Client: The serine of the DSL motif, where acyl carrier proteins attach their phosphopantetheine arm, lies within this site. My target is a Streptomyces acyl carrier protein: MNDTTTTLDRLIAVVEALDPQLADADPDATYQALGLDSLTLTEISMRIESDFEVPVDDTEITEEFSLRSTARLVDDKLAHRTKEQ

My starting antibody Fv is: VH: DVQLQESGPSLVKPSQTLSLTCSVTGDSISNRIWSWIRKFPGNRLEYMGYVRNKDKTYYNPSLKSRISITRDTSKNQYYLDLNSVTTEDTATYYCANVSGRYWGQGTLVTVSA VL: DIVLTQSPATLSVTPGNSVSLSCRASQSVGTSLHWYQQKSHESPRLLIKAASLLESGIPSRFSGSGSGTDFTLSINSVETEDFGMYFCQQTKQDPRTFGGGTKLEIK

Modelled complex:
């Protein structure tokens, strides 16, 4: 919970590399409302897997997600990685 | 700043394989999904396919398994191979990222005996 | 395949006037419809993504509207650099397809 804001800031930096307009987006807007198609969502997953070093299946992030809910997914993956170590 | 550059032969004989290279600078090809698009005489555009992470691909069914798209992350390049070409494959070939923000300049490939 | 039909095929306009270009899809594509400009001897240039979202660096005289099957690209006060080909593209369903294009030319 307390790490979601920090993860959101990092995620915004990651998506800025794909599309600078995403850096200015409402973090609660759905990706569908932001006009992102399925392959762009796949590119977001690819960069998350690389930058956060957590596994992200190509279909886990859907058009109903937002930057904030994506950050929550990443936080959950980071928390599980720590427990299993 | 992402830039793409197509390279390869401008003339290919019928029945041969058309092979093109797209060289990418400004980003790692591992970070994006990359496509090939062609423009026929008469301004008709055709989306040929793409390659993504883990070398997964999508190919337009119109190409009937004649197409192969591959990548080499160490060279930051991706490739088009189109087998058994005919004169109907004469077109300008473009590499582009999947969102359509970045395109190469295009390369005309003529298929002629 | 989803067929995109663009009309008119050619549109002649005097600079300073406004125009609208049509793209109609054979089935619903939601808002997964994008507009490109291509000038002679150049690569396509993305103008509008997701039916109505202006791409970074594109002049505000360009706008897009529509959803489902009927889409419009509008150019307010056409400038001389706007002449060329305009294509719509759908990305709702593979294979991604393009329209046949509209040529915008000086009247």

Consultant: Every structure and outcome here is computed, with the modelled interface as the basis for judgment, and nothing is measured. H: and L: mark the heavy and light chains, each numbered sequentially, and unprefixed residues are the target's. Each mutant is compared with the baseline, the best design so far.

Client: Take H:R32K, H:V98I and H:R101H. H:R32 hydrogen-bonds to the A17 backbone, H:V98 rests on L39, and H:R101 binds D19 and the L18 backbone. Is this mutant predicted to be the better binder?

Consultant: No, predicted far worse. It has no reliable placement on the target, so the cause is unclear, though histidine would probably forfeit the D19 salt bridge.

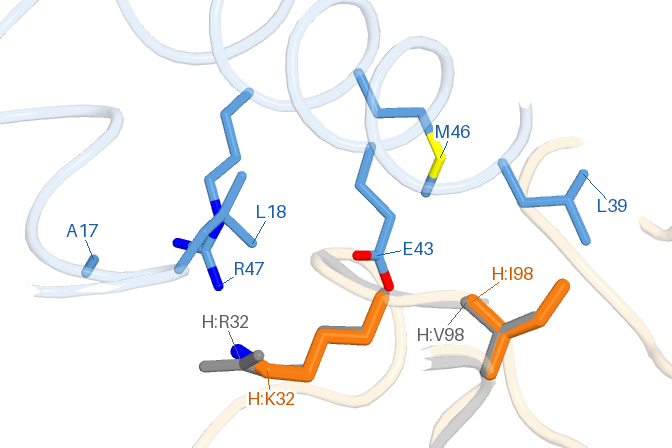
H:R32K and H:V98I overlaid on the baseline pose near A17, L39 and R47, with old side chains gray, new ones orange and target residues blue. Only one of the repeated predictions is pictured each time, with dashes for its possible hydrogen bonds; only those that persist from model to model count as bonds in the text.

Client: H:N31 leans on R47, H:R52 forms a salt bridge with D58, and L:L53 grazes L34 and G35. With H:N31I, H:R52Q and L:L53Q, is binding tightened or loosened?

Consultant: Greatly loosened, by the look of the prediction, with no trustworthy pose. Glutamine lacks the charge to pair with D58, which may contribute.

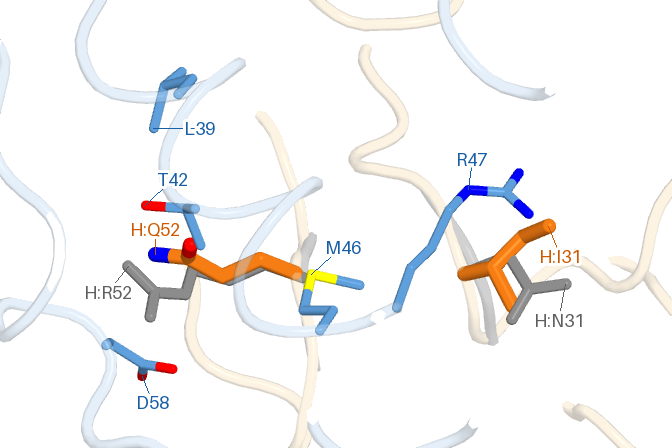
H:N31I and H:R52Q overlaid on the baseline pose near R47 and D58.

Client: H:R32 also sits near the like-charged R47. With the same starting contacts, what is your verdict on H:R32G, H:R101Y and L:L53I?

Consultant: A predicted help, and all three enter the baseline. H:Y101 lies against P20, L:I53 meets L34, and H:G32 only brushes the E43 to R47 stretch of helix. Relieved repulsion and new nonpolar contact plausibly outweigh the lost salt bridges from H:R101 and H:K56.

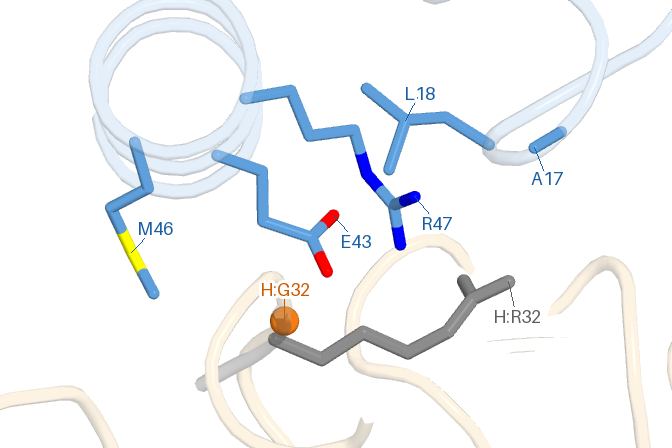
H:R32G beside A17, E43, M46 and R47.

Client: L:L54, in CDR-L2, now hardly reaches Q21. How does L:L54V stack up against the baseline?

Consultant: Roughly level in the prediction, so it is not kept. Valine hydrogen-bonds to Q21 through the backbone, which needs no particular side chain, while L:S56 loses its Q21 contact.

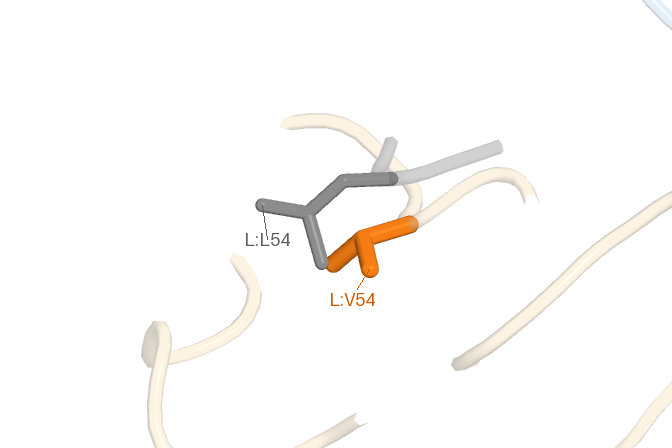
L:L54V, with no target residue close enough to draw.

Client: Consider H:N31W, H:R52W, L:K49R and L:T91N. The old residues engage R47 and S50, pair with D58, bind D19 and Q21, and skim D37, respectively. Is binding raised, lowered or preserved?

Consultant: Sharply lowered, as modelled, with no dependable pose. Two tryptophans replacing polar partners could crowd the interface, but four mutations cannot be untangled.

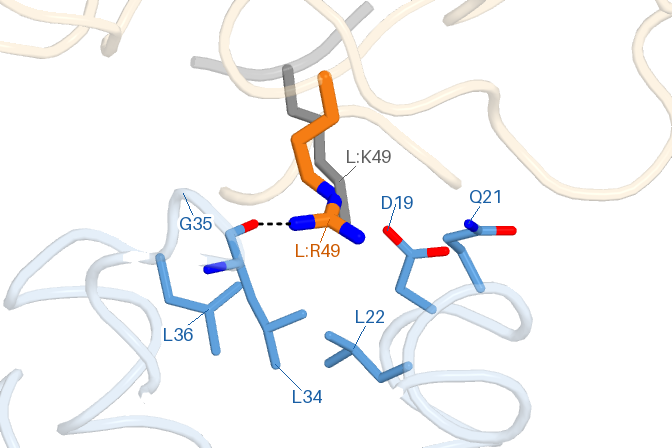
L:K49R near D19, Q21 and L34.

Client: H:D27, in CDR-H1, forms a salt bridge with R47. Describe the change in predicted affinity from H:D27Q.

Consultant: Predicted affinity holds steady, and the baseline stays. Glutamine hydrogen-bonds to R47 and the A17 backbone, apparently a fair exchange for the charge pair.

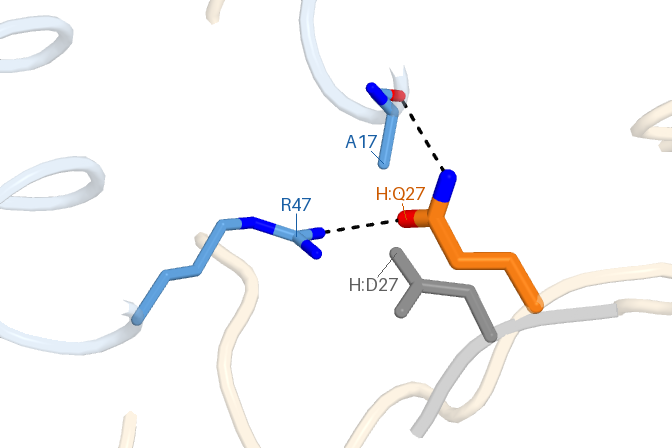
H:D27Q beside A17 and R47.

Client: H:N31 holds R47 and S50, H:Y101 covers P20, and L:I53 touches L34. Is the mutant with H:N31S, H:Y101R and L:I53R predicted to bind better?

Consultant: No, predicted worse. H:S31 still touches R47, and L:R53 gains a D19 salt bridge and a bond to the L34 backbone, but H:R101 scarcely reaches P20. Losing the ring against proline may cost more than the new charge pair returns.

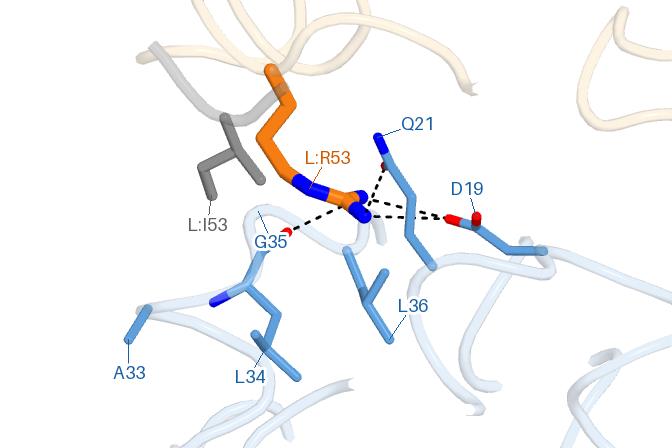
L:I53R near D19 and L34.

Client: H:S30 and H:G32 skim the helix around M46, H:Y50 contacts L39, and H:R52 pairs with D58. Do H:S30L, H:G32H, H:Y50I and H:R52K tighten or loosen binding?

Consultant: They loosen it greatly in the model. H:L30 adds little, H:H32 reaches L18, and H:I50 retains L39, but H:K52 loses the salt bridge. Positive charge alone may be insufficient without arginine's reach.

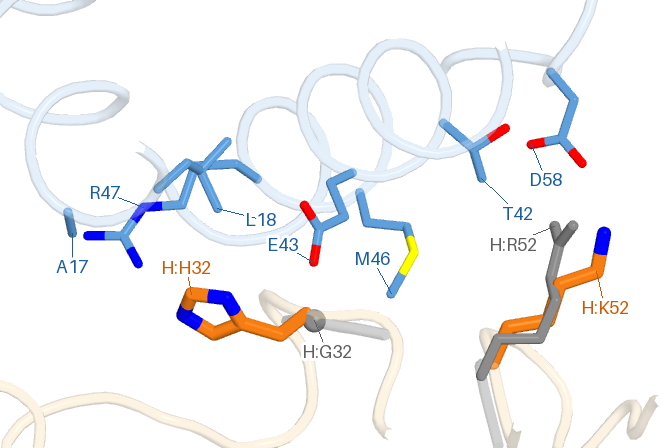
H:G32H and H:R52K near L18, R47 and D58.

Client: What about H:R52Q, H:S99W, H:Y101E and L:K49Y? Those positions currently pair with D58, graze L18 and T40, cover P20, and bind D19 and Q21. Help, hindrance or neither?

Consultant: A major predicted hindrance, leaving no credible pose. The mutant removes two salt-bridge partners and puts an acid near D19, all likely unwelcome on this acidic surface.

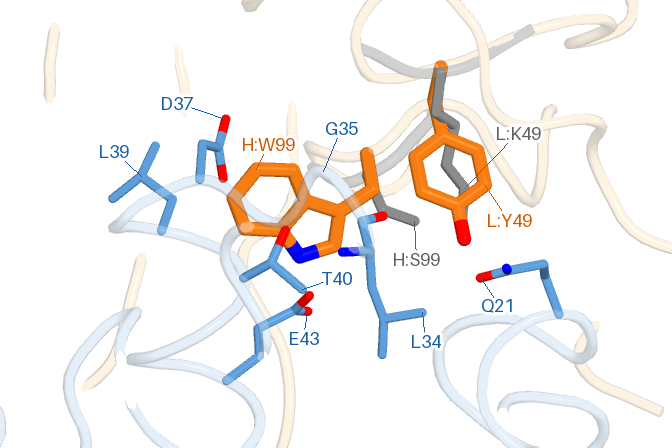
H:S99W and L:K49Y overlaid on the baseline pose near Q21, G35 and T40.

Client: H:G32 lies lightly against the helix, H:R52 holds D58, and L:A50 sits on G35. How does the mutant with H:G32R, H:R52F and L:A50L compare?

Consultant: Far behind the baseline, by prediction. L:L50 keeps G35, and H:R32 regains the A17 backbone but again faces R47. H:F52 makes only glancing contacts. Repulsion and the missing charge pair probably both matter, even though H:K56 picks up D58.

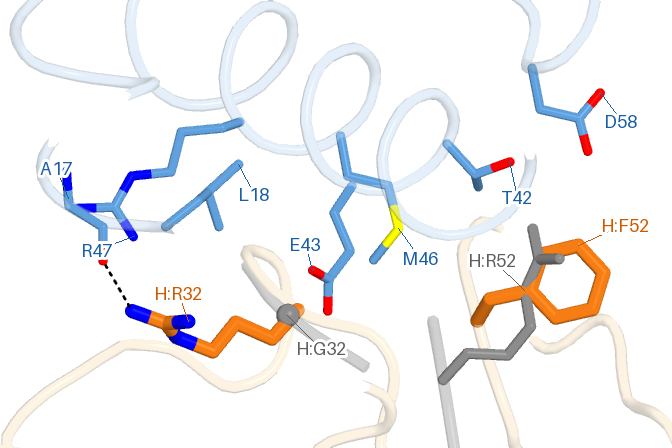
H:G32R and H:R52F near A17, R47 and D58.

Client: Consider H:N31S alone. The asparagine lies against R47, bonds to it through the backbone, and also bonds to S50. What happens to binding?

Consultant: It is predicted to rise, making this the baseline. Serine keeps both R47 contacts and gives up S50, while H:R52 gains M46 and L:T91 settles against D37. A smaller side chain may let the antibody seat better. It also suggests that the other mutations caused the setback when H:N31S accompanied H:Y101R and L:I53R.

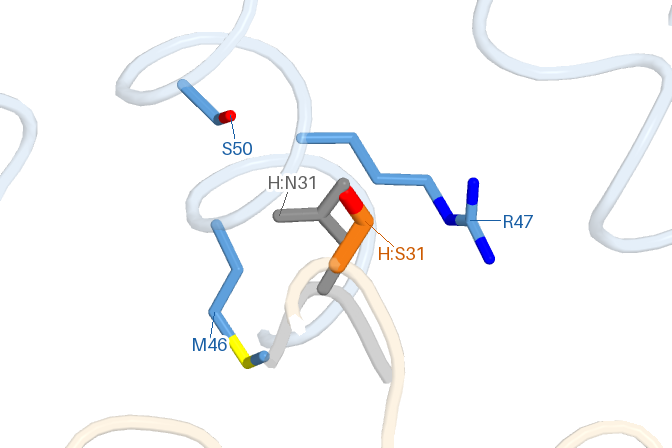
H:N31S beside M46, R47 and S50.

Client: H:G32 borders the helix, H:V98 touches L39 and E43, and L:E55 sits near the like-charged D19. How do H:G32V, H:V98K and L:E55K change predicted affinity?

Consultant: Predicted affinity falls steeply, and no convincing pose emerges. Lysines might seem suited to those acids, but burying one against L39, or adding a branched residue at H:32, could be costly.

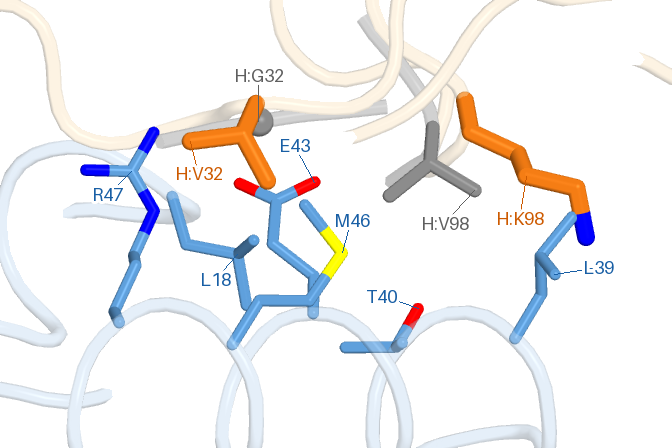
H:V98K and H:G32V overlaid on the baseline pose near L39, E43 and R47.

Client: H:N53 touches M46, H:Y101 covers P20, and the L:L54 backbone bonds to Q21. Do H:N53Q, H:Y101A and L:L54K give a better predicted binder?

Consultant: No, predicted far worse. H:Q53 and L:K54 preserve their contacts, while H:A101 touches D19 instead of P20. That makes the missing aromatic ring the leading suspect.

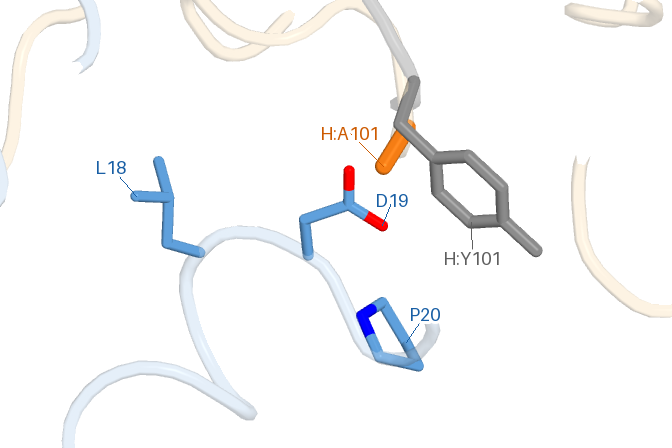
H:Y101A beside L18, D19 and P20.

Client: Now H:G32S, H:S99T, H:Y101N and L:I53P. The old residues skim the helix, bond to the L18 backbone, cover P20 and touch L34, respectively. Tightened or loosened?

Consultant: Much loosened, going by the model. H:S32 gains a hydrogen bond to R47 and H:T99 meets T40, but the L18 bond and the P20 and L34 contacts disappear. One new bond seemingly cannot cover those losses.

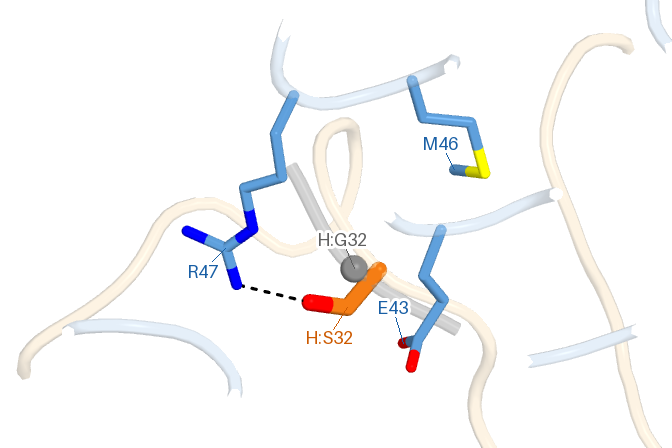
H:G32S beside E43, M46 and R47.

Client: With H:Y101 on P20 and L:L54 bonded to Q21, could you give me your verdict on H:Y101E with L:L54T?

Consultant: A severe predicted hindrance, without a believable pose. Since L:54 tolerated the similarly shaped valine, I suspect the glutamate, which removes the ring and brings negative charge toward D19.

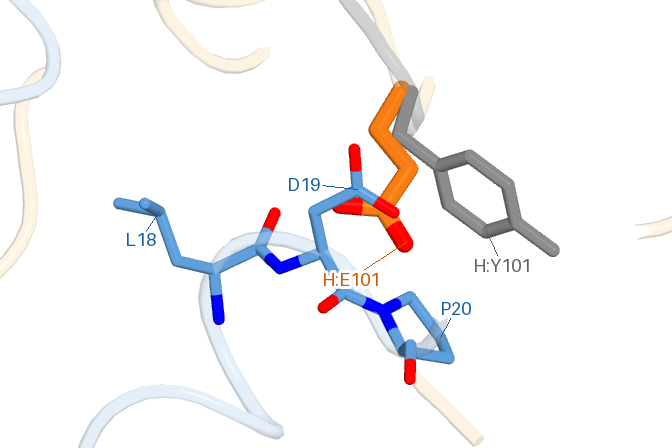
H:Y101E overlaid on the baseline pose near L18, D19 and P20.

Client: H:G32 has only faint contact with the helix, as does L:S56 with Q21. How does H:G32A with L:S56L stack up?

Consultant: Behind the baseline in the prediction. L:L56 reaches P20 and H:A32 adds almost nothing, while H:R52 loses M46 and L:T91 loses D37. Even a methyl group at H:32 might shift the fit, though the leucine could also be responsible.

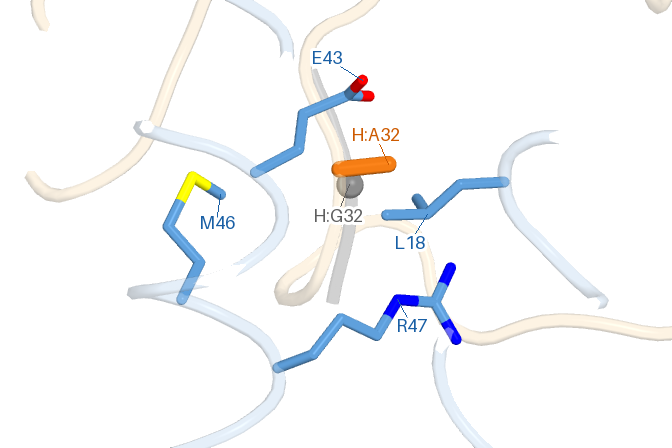
H:G32A near L18, E43, M46 and R47.

Client: Consider L:L54R with L:T91V. The leucine's backbone bonds to Q21, and the CDR-L3 threonine touches and hydrogen-bonds to D37. Raised, lowered or preserved?

Consultant: Raised, according to the model, and both join the baseline. L:V91 stays against D37 without the bond, L:R54 only grazes Q21, and H:V2 gains A17. The contacts do not really explain the gain.

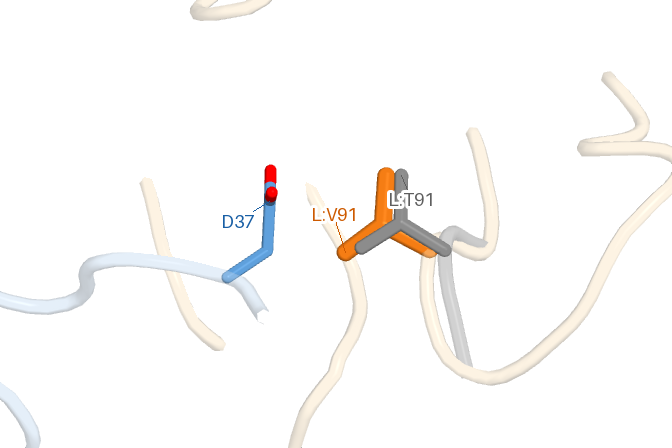
L:T91V beside D37.

Client: L:V29 has no lasting target contact, L:I53 touches L34, L:E55 lies near D19, and L:D94 grazes L39. Describe the change in predicted affinity from L:V29I, L:I53V, L:E55A and L:D94L.

Consultant: Predicted affinity rises, and all four are kept. L:V53 covers L34 and G35, while H:Y101 now touches and hydrogen-bonds to D19. L:I29 and L:A55 make no stable contact, and L:L94 still only grazes L39. Removing an acid beside D19 is a plausible reason, although no mutation is isolated.

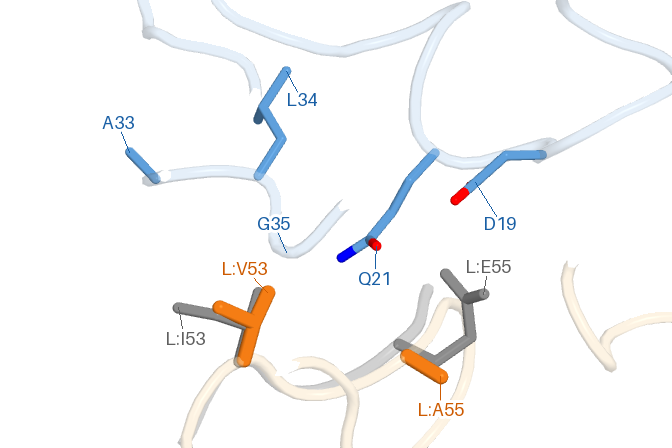
L:I53V and L:E55A near D19, L34 and G35.

Client: Which design comes out best overall?

Consultant: That last mutant, predicted to bind far better than the start, with a confidently modelled interface. It carries H:N31S, H:R32G, H:R101Y, L:V29I, L:L53V, L:L54R, L:E55A, L:T91V and L:D94L: VH: DVQLQESGPSLVKPSQTLSLTCSVTGDSISSGIWSWIRKFPGNRLEYMGYVRNKDKTYYNPSLKSRISITRDTSKNQYYLDLNSVTTEDTATYYCANVSGYYWGQGTLVTVSA VL: DIVLTQSPATLSVTPGNSVSLSCRASQSIGTSLHWYQQKSHESPRLLIKAASVRASGIPSRFSGSGSGTDFTLSINSVETEDFGMYFCQQVKQLPRTFGGGTKLEIK

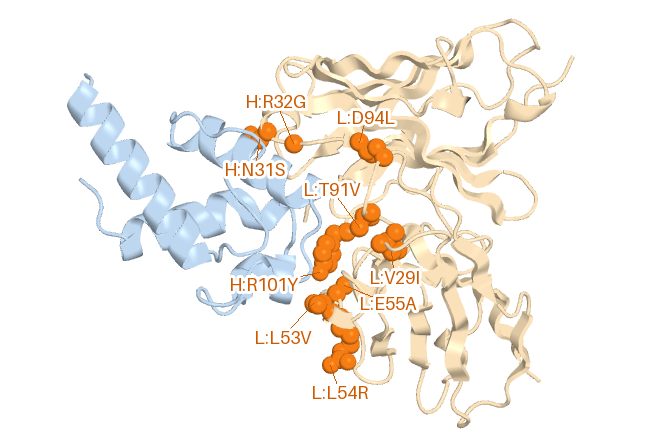
The final complex, with the target pale blue, the binder pale orange and side chains that differ from the start as orange spheres.

Client: So what does this target want from a binder?

Consultant: The predictions favor well-placed positive partners for its acids: H:R52 for D58, L:K49 for D19 and L:R96 for D37. Every mutant replacing H:R52 fares far worse, though always alongside other mutations. R47 accepts either aspartate or glutamine at H:27.

Nonpolar contacts fill the space between. H:Y50 and H:V98 cover L39, H:I33 lies along T42, E43 and M46, and L:A50 and L:V53 fit the L34 and G35 patch. The models favor tyrosine at H:101, whose ring covers P20 while the residue also bonds to D19 and Q21. Near R47 they favor small residues: serine at H:31, the only gain traced to a single mutation, and glycine at H:32.

They argue against acids near D19, positive charge or bulk at H:32, and trading established packing for an extra hydrogen bond or salt bridge.